The target is a ClpX-type ZB domain-containing protein from a Phycisphaerae bacterium, possibly a single domain of it: MHRPGSDPQDMQPTDFLCDFCERPWSERTPFIEGHHGSCICGDCLSLAIVERRGGGTASSGSCTMCLEHREDLRWRSPRRDASICDRCIDQATTVFGKDRSIDWSPPAA

The starting binder is an antibody Fv: VH: EVQLVESGGGLVQPGGSLRLSCAASGFTFSFAAMHWVRQAPGKGLEWVGAISPYDGATNYADSVKGRFTISADTSKNTAYLQMNSLRAEDTAVYYCARVSHGSSFGPFSYWGQGTLVTVSS VL: DIQMTQSPSSLSASVGDRVTITCRASQVIDDYLAWYQQKPGKAPKLLIYAADRLQSGVPSRFSGSGSGTDFTLTISSLQPEDFATYYCQQRRVNSWTFGQGTKVEIK

The two are predicted to dock like this:
């Protein structure tokens, strides 16, 4: 999501926020961008992966990242009304796992 | 692997136009920003501009603003640099660079080999 | 715009020497700083991001330090393949400014 008060004609790097924790983008924490400017940071993705292994939470709403409605288990943010579906977790994990330029790995089991 | 290939460089007269292409391959997502960086012969690196393919937002260096336009075709995983009103000072090797983390603002982890643009009568 | 000033502009050093290159920003950029290596006739290569994080595949003799406005790239034991020009880049604001470069020559 975009920081409130950002200029859509002159977006700065820190004007992009994680939809799940509101952290602004930084060089140390990679983001994945989804539909309509949605973002998940690496730390929130790690929590989603861990909690998915523990069973996750059923949700009937749309996924924040892809906007699709699914009956799948999801990770729900403890901080915001945002959720990420299994497909988006898998896609984001694949993107981050292929990028050797950032020190992010899926959490150990 | 991720690869970036620039094309479209060549000799052009002052006041002329040229369009560069940057084709990307090896990405799982097509939502990473594309940057253009140039280097005049014997000189340092100069950032030219960028496009976020996801929302289409563009930004340009003051030295090229109003003359250069960046666009993207996300279905082809390709960015374009349209250069108009070219000047001798625009003579450079033009690189495309891509952030790799699905973020519009990650480090420039991937670079093409560059394409030479020479502006001379 | 944020200006990036590198020092020195060039240097000569022997294989095995410790080499230090500095970069100064005209404004506070926290740790939003990258270092690139460029060999003659080649594209730049990312070495360091976030001021002190080593890019995957980069030899451990390279290190970065600093925050705020003053940053340092260090090569702990210079190798023949380290002959190159090194650039810093600020990444705090969307002008993405590079330093003017530091040429390292092996003697």
């Amino acid at each position: 999501m975009h920081r409130p008060g950002s200029d859509p004609q002159d977006m700065q790097p820190t004007d992009f926020l994680c939809d799940f924790c509101e952290r602004p983008w930084s060089e140390r924490t990679p983001f994945i961008e989804g539909h309509h400017g949605s973002c998940i940071c690496g730390d929130c993705l790690s929590l989603a992966i861990v909690e998915r292994r523990g069973g996750g939470t059923a949700s009937s709403g749309s996924c924040t990242m892809c906007l699709e409605h699914r009956e799948d288990l999801r990770w729900r943010s403890p901080r915001r009304d945002a959720s990420i579906c299994d497909r988006c977790i898998d896609q984001a994990t694949t993107v981050f796992g292929k990028d050797r330029s950032i020190d992010w790995s899926p959490p150990a089991a | 692997e991720v690869q970036l290939v620039e094309s479209g460089g060549g000799l052009v007269q002052p006041g002329g136009s040229l369009r560069l292409s940057c084709a990307a391959s090896g990405f799982t997502f097509s939502f990473a920003a594309m940057h253009w960086v140039r280097q005049a012969p014997g000189k340092g690196l100069e950032w030219v501009g960028a496009i976020s393919p996801y929302d289409g937002a563009t930004n340009y260096a003051d030295s090229v603003k109003g003359r250069f336009t960046i666009s993207a075709d996300t279905s082809k995983n390709t960015a374009y640099l349209q250069m108009n009103s070219l000047r001798a000072e625009d003579t450079a090797v033009y690189y495309c660079a891509r952030v790799s983390h699905g973020s519009s603002f990650g480090p420039f982890s991937y670079w093409g080999q560059g394409t030479l643009v020479t502006v001379s009568s | 715009d944020i200006q990036m000033t590198q020092s020195p502009s060039s240097l000569s050093a022997s294989v095995g020497d410790r080499v230090t290159i500095t970069c100064r920003a005209s404004q506070v950029i926290d740790d939003y700083l990258a270092w690139y290596q460029q060999k003659p006739g080649k594209a730049p290569k990312l070495l360091i991001y976030a001021a002190d994080r080593l890019q995957s595949g980069v030899p451990s003799r390279f290190s970065g330090s600093g925050s705020g406005t003053d940053f340092t790239l260090t090569i702990s034991s210079l190798q023949p393949e380290d002959f190159a020009t090194y650039y810093c880049q600020q990444r705090r604001v969307n002008s993405w400014t590079f330093g003017q470069g530091t040429k390292v020559e092996i003697k």

The site combines a hydrophobic patch (target Pro13, Phe16, Trp25), charged neighbours (Glu27, Arg28, Glu33) and a polar loop from Asp99 to Asp103. Heavy-chain CDR-H3 reaches the patch, Glu33 and that loop, while the light chain meets Glu27 and Arg28. Residues are numbered sequentially along each chain, not by an antibody scheme. All structures and binding effects here are computed, and none is measured.

## Candidate 1

Light-chain variant Y32F is predicted to be an improved binder and becomes the working design. In CDR-L1, Tyr32 packs against target Thr14, Trp25, Ser26 and Glu27; Phe, lacking the hydroxyl, keeps only Thr14 and Glu27. The benefit may lie elsewhere: heavy-chain Ser100 and His101 gain packing, and Tyr110 replaces Ser100 in hydrogen bonding to target Asp99.

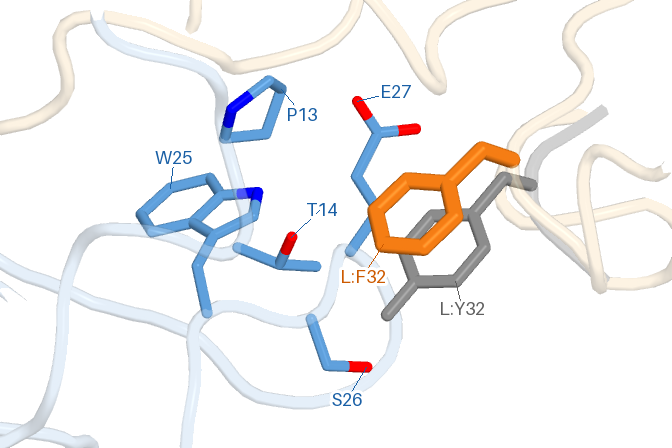
Light-chain Y32F near target Thr14, Trp25, Ser26 and Glu27, with the old side chain gray, the new one orange and target residues blue. In every panel, a dashed line is a polar contact in that particular model; some don't hold up in repeat predictions, and the text doesn't count them.

## Candidate 2

Heavy-chain S104D/Y110W with light-chain Y49A leaves a much weaker predicted binder, with no reliable pose. In CDR-H3, Ser104 hydrogen bonds to target Glu33 and Tyr110 to Asp99, whereas framework Tyr49 only grazes the target. Asp104 would face a like charge and Trp110 lacks the hydroxyl, but neither effect is isolated.

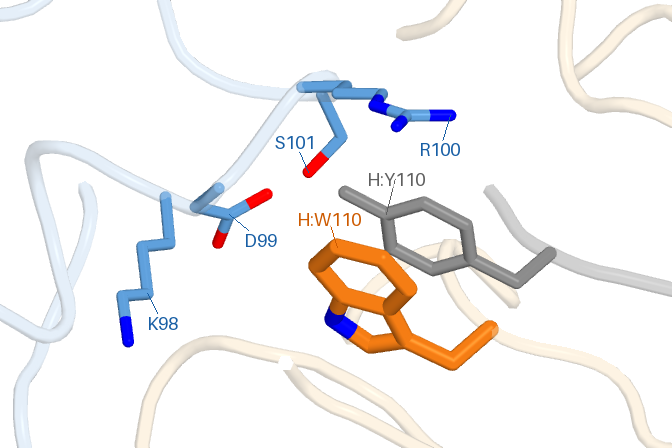
Heavy-chain Y110W beside target Lys98, Asp99, Arg100 and Ser101.

## Candidate 3

With heavy-chain G106R, predicted affinity decreases sharply. Gly106 in CDR-H3 lies just within reach of target Trp25 and Glu27. Arg hydrogen bonds to the target Ser101 backbone, but heavy-chain Ser104 loses its backbone bond to Glu33. The long side chain probably disturbs the loop.

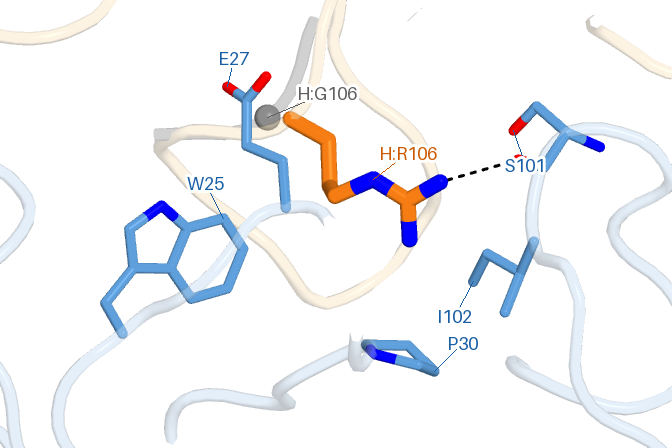
Heavy-chain G106R among target Trp25, Glu27, Ser101 and Ile102.

## Candidate 4

As for heavy-chain S100R/G102D with light-chain V93I, the modelled binder ends up binding far worse, in a different pose. Position 100 loses its hold on target Ser101 and Ile102, and position 102 trades its backbone bond with Glu33 for one with Arg87. Ile93 in CDR-L3 packs on target Ile32, whereas Val skimmed Gln12 and Pro13. No single replacement can be blamed.

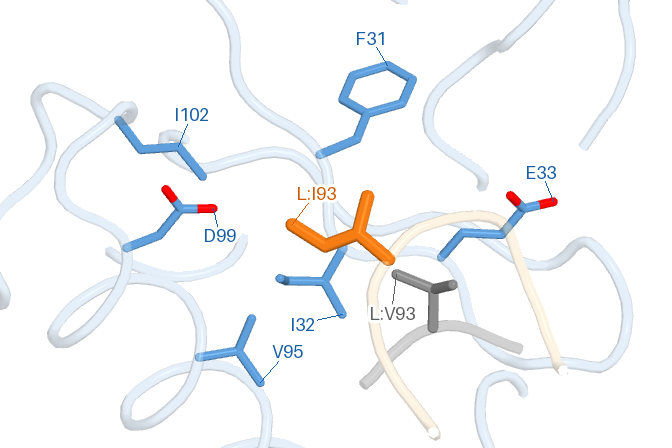
Light-chain V93I near target Phe31, Ile32 and Glu33, with the old binder superimposed on the new pose.

## Candidate 5

Light-chain S56V: no appreciable change in predicted binding, so Ser stays. Either side chain merely brushes target Arg100, suggesting that this CDR-L2 position is peripheral. New packing of heavy-chain Phe31 on target Val95 brings no clear benefit.

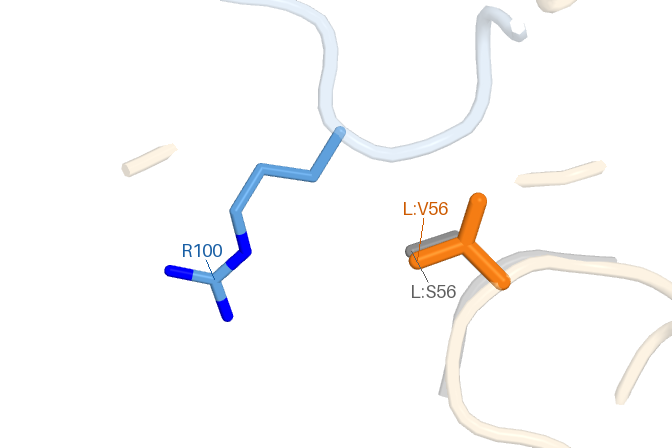
Light-chain S56V beside target Arg100.

## Candidate 6

The variant combining heavy-chain S104D and light-chain Y49P/D52N is predicted to be severely compromised, and its placement is uncertain. Asp104 would again face target Glu33, neutral Asn52 cannot keep the CDR-L2 salt bridge to Arg28, and Pro49 could strain the framework. Any of these might contribute.

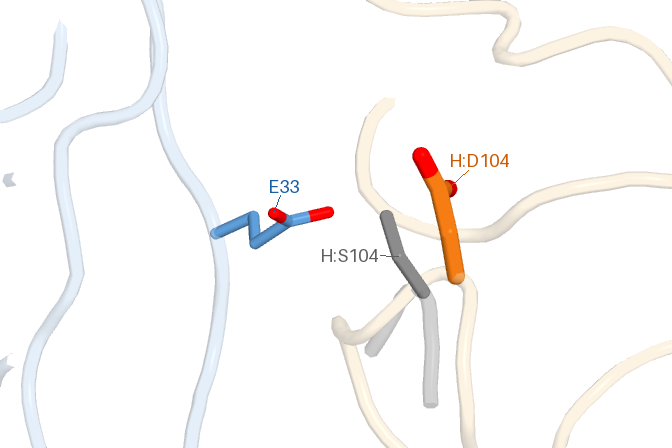
Heavy-chain S104D beside target Glu33.

## Candidate 7

Light-chain R91K leaves a weaker binder in the prediction. Arg91 in CDR-L3 both packs on target Glu27 and forms a salt bridge with it; Lys keeps only the packing. Nearby, light-chain Trp96 loses its packing on target Pro13. Positive charge alone seems insufficient, perhaps because the bridge needs arginine's reach and broad guanidinium group.

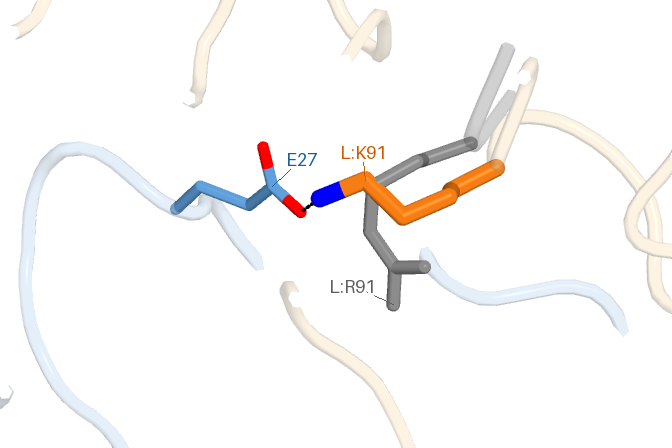
Light-chain R91K beside target Glu27.

## Candidate 8

As a result of heavy-chain F31H/S103T/P107F, computed affinity falls steeply, and no dependable pose emerges. Phe31 in CDR-H1 has no stable contact, but Ser103 packs on target Trp25 and Pro107 on Glu27. Extra bulk and the loss of proline's rigidity may unsettle CDR-H3, though the effects cannot be separated.

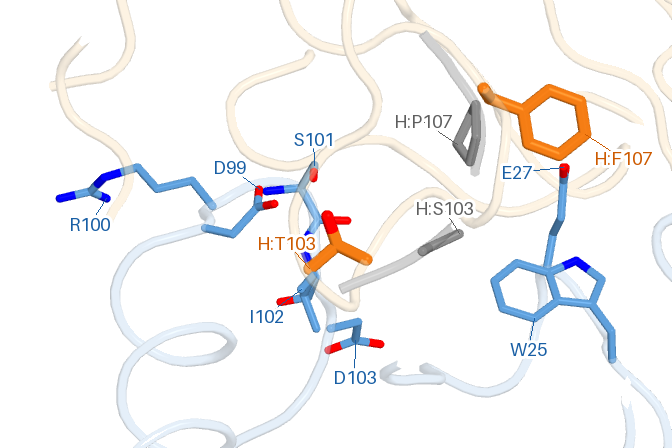
Heavy-chain S103T/P107F near target Trp25 and Glu27, with the variant superimposed on the earlier pose.

## Candidate 9

As for heavy-chain H101G, the binder is expected to bind better, and this becomes the working design. Gly gives up the histidine's packing on target Val95 and Asp99 but retains the backbone hydrogen bond to Asp99. Heavy-chain Ser103 gains a hydrogen bond to target Trp25, while light-chain Asn94 loses some contact. Removing the ring may let CDR-H3 settle more comfortably.

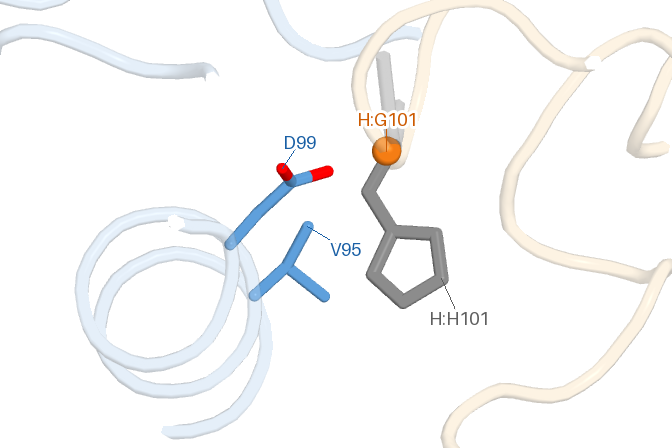
Heavy-chain H101G beside target Val95 and Asp99.

## Candidate 10

Light-chain D31K: a far worse predicted binder. Asp31 in CDR-L1 forms a salt bridge with target Arg28, and Lys puts a positive charge there instead. Repulsion in place of attraction is the likely cause, and new packing by heavy-chain Ser103 does not compensate.

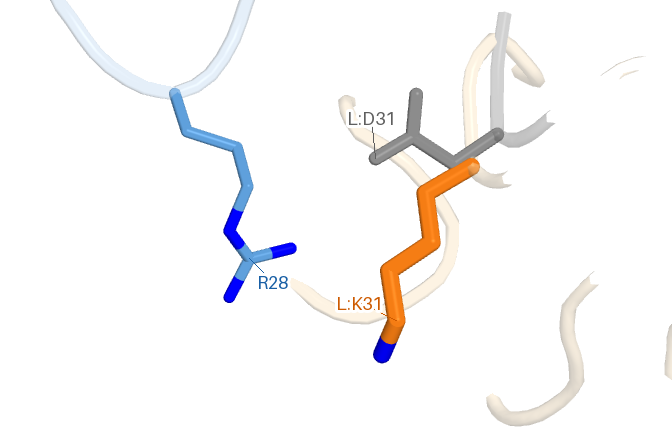
Light-chain D31K beside target Arg28.

## Candidate 11

Heavy-chain variant S100G/G102A/F105V behaves as an improved binder in the model and is carried forward. Gly100 gives up the hydrogen bond to target Ser101, to which heavy-chain Ser109 now bonds. Ala102 preserves the backbone pairing with Glu33. Val105 loses Gln12 but still covers Pro13, Phe16 and Trp25, and heavy-chain Ser104 gains packing on Phe16. CDR-H3 may fit more snugly, but the credit belongs to the set.

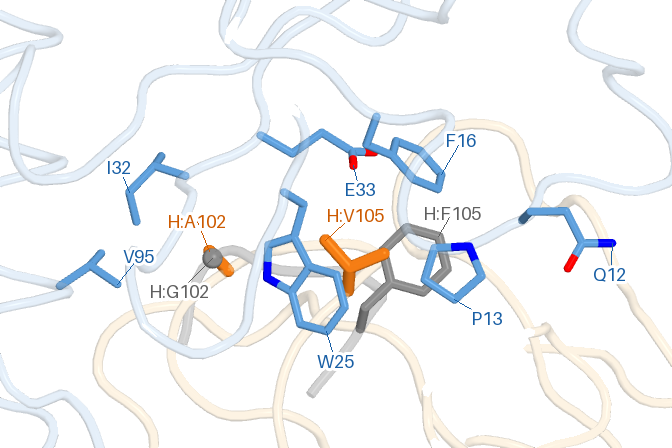
Heavy-chain G102A/F105V near target Pro13, Phe16, Trp25 and Glu33.

## Candidate 12

Heavy-chain P53K leaves an about equally good predicted binder and is not kept. Pro53 in CDR-H2 hardly reaches target Glu33. Lys packs against it but forms no salt bridge, so opposite charges being near each other need not help.

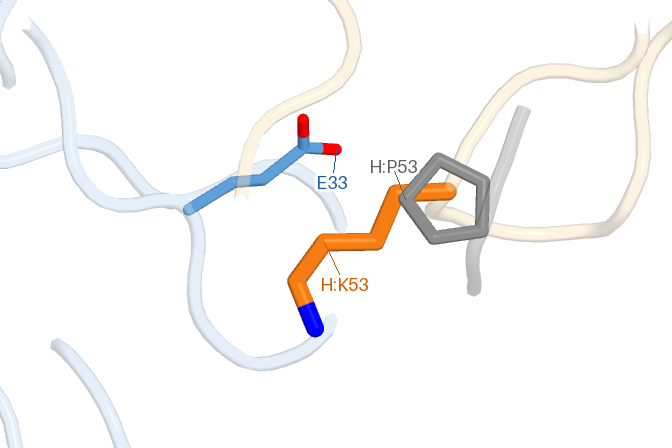
Heavy-chain P53K beside target Glu33.

## Candidate 13

With light-chain Q55D, predicted affinity decreases. In CDR-L2, Gln55 packs on target Ser101, while Asp instead forms a salt bridge with Arg100. Heavy-chain Ser103 also loses its packing on target Phe31, and light-chain Asn94 a hydrogen bond to Gln12. The new ion pair apparently does not repay these losses.

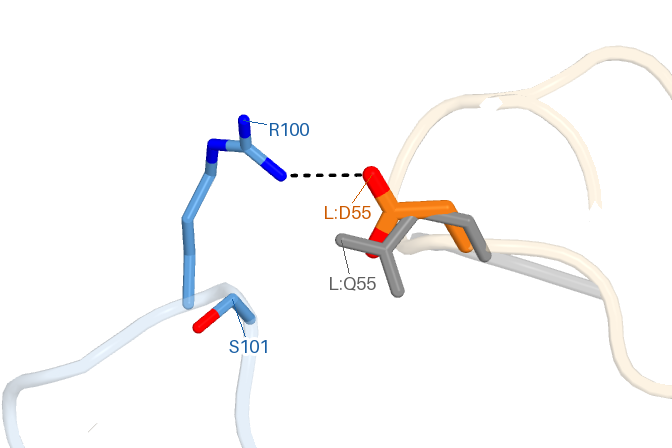
Light-chain Q55D beside target Arg100 and Ser101.

## Candidate 14

As for light-chain R91Y, the modelled binder ends up binding much worse, without a trustworthy pose. Neutral, bulky Tyr cannot reproduce the salt bridge from Arg91 to target Glu27. Together with the milder loss for Lys, this suggests that both charge and shape matter.

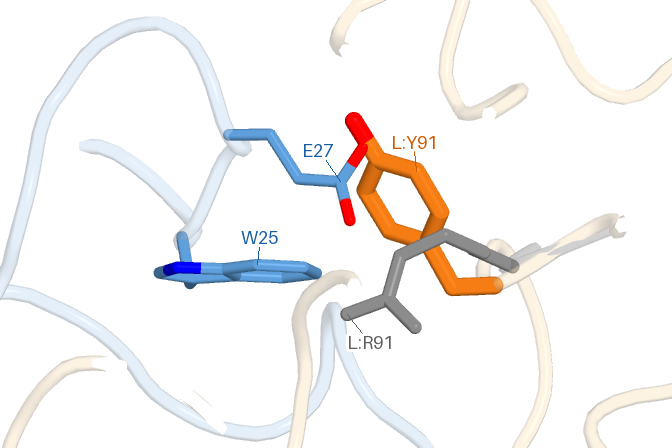
Light-chain R91Y near target Trp25 and Glu27, with the variant superimposed on the earlier pose.

## Candidate 15

Heavy-chain T58S/N59T with light-chain R91V: a far worse predicted binder, again lacking a reliable pose. Thr58 and Asn59 in CDR-H2 only skim target Gln9 and Asp10. Val91 removes the charge that pairs with Glu27, making it the likeliest cause, although it is not tested alone.

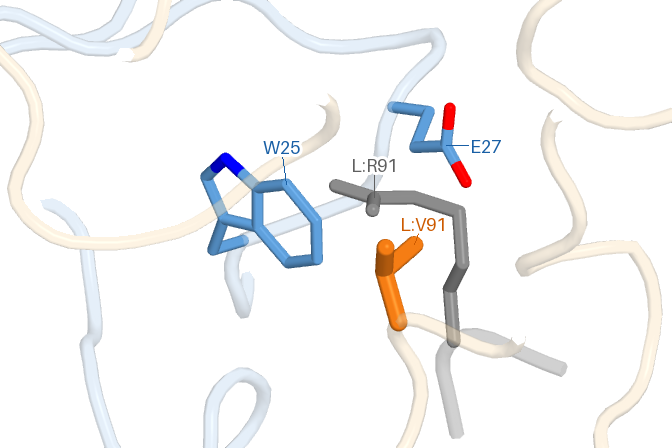
Light-chain R91V near target Trp25 and Glu27.

## Candidate 16

The variant with heavy-chain S109E and light-chain D31T/Y49W is predicted to be badly compromised, with no settled placement. Glu109 replaces a hydrogen-bond partner of target Ser101 with an acid near Asp99. Thr31 forfeits the salt bridge to Arg28, and Trp49 adds bulk where Tyr made only glancing contact. Their individual costs are unknown.

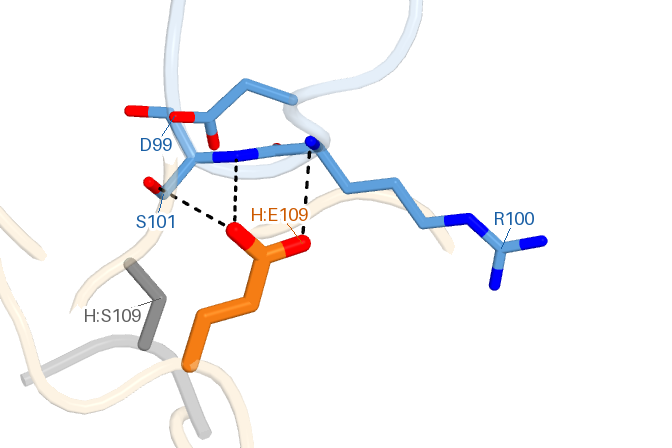
Heavy-chain S109E beside target Asp99, Arg100 and Ser101.

## The resulting design

The best design is candidate 11, carrying light-chain Y32F and heavy-chain S100G/H101G/G102A/F105V: VH: EVQLVESGGGLVQPGGSLRLSCAASGFTFSFAAMHWVRQAPGKGLEWVGAISPYDGATNYADSVKGRFTISADTSKNTAYLQMNSLRAEDTAVYYCARVGGASSVGPFSYWGQGTLVTVSS VL: DIQMTQSPSSLSASVGDRVTITCRASQVIDDFLAWYQQKPGKAPKLLIYAADRLQSGVPSRFSGSGSGTDFTLTISSLQPEDFATYYCQQRRVNSWTFGQGTKVEIK

It is predicted to bind far better than the starting Fv, with a confidently modelled interface.

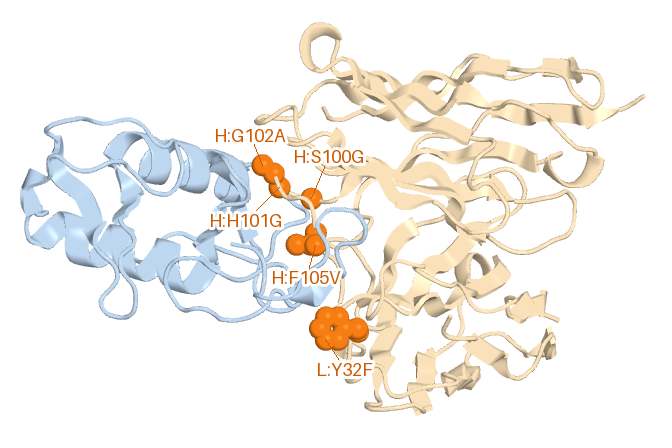
The final complex, with the target pale blue, the binder pale orange and side chains that differ from the start as orange spheres.

The predictions favor a compact CDR-H3. Heavy-chain Gly101 and Ala102 use their backbones to bond to target Asp99 and Glu33, and Val105 provides enough hydrophobic surface for Pro13, Phe16 and Trp25. Hydroxyl-bearing heavy-chain Ser104, Ser109 and Tyr110 hydrogen bond to target Glu33, Ser101 and Asp99, respectively.

On the light chain, they favor Arg91 opposite target Glu27, acids at 31 and 52 around Arg28, Phe at 32 against Thr14 and Trp25, and neutral Gln at 55. Light-chain Asn94 and Trp96 hold the target stretch from Asp10 to Pro13.

The predictions disfavor replacing light-chain Arg91, reversing the charge at light-chain 31, and putting a large residue such as Arg at heavy-chain 106. Acids at heavy-chain 102, 104 or 109 and replacements of light-chain Tyr49 are also suspect, though they appear only in combinations.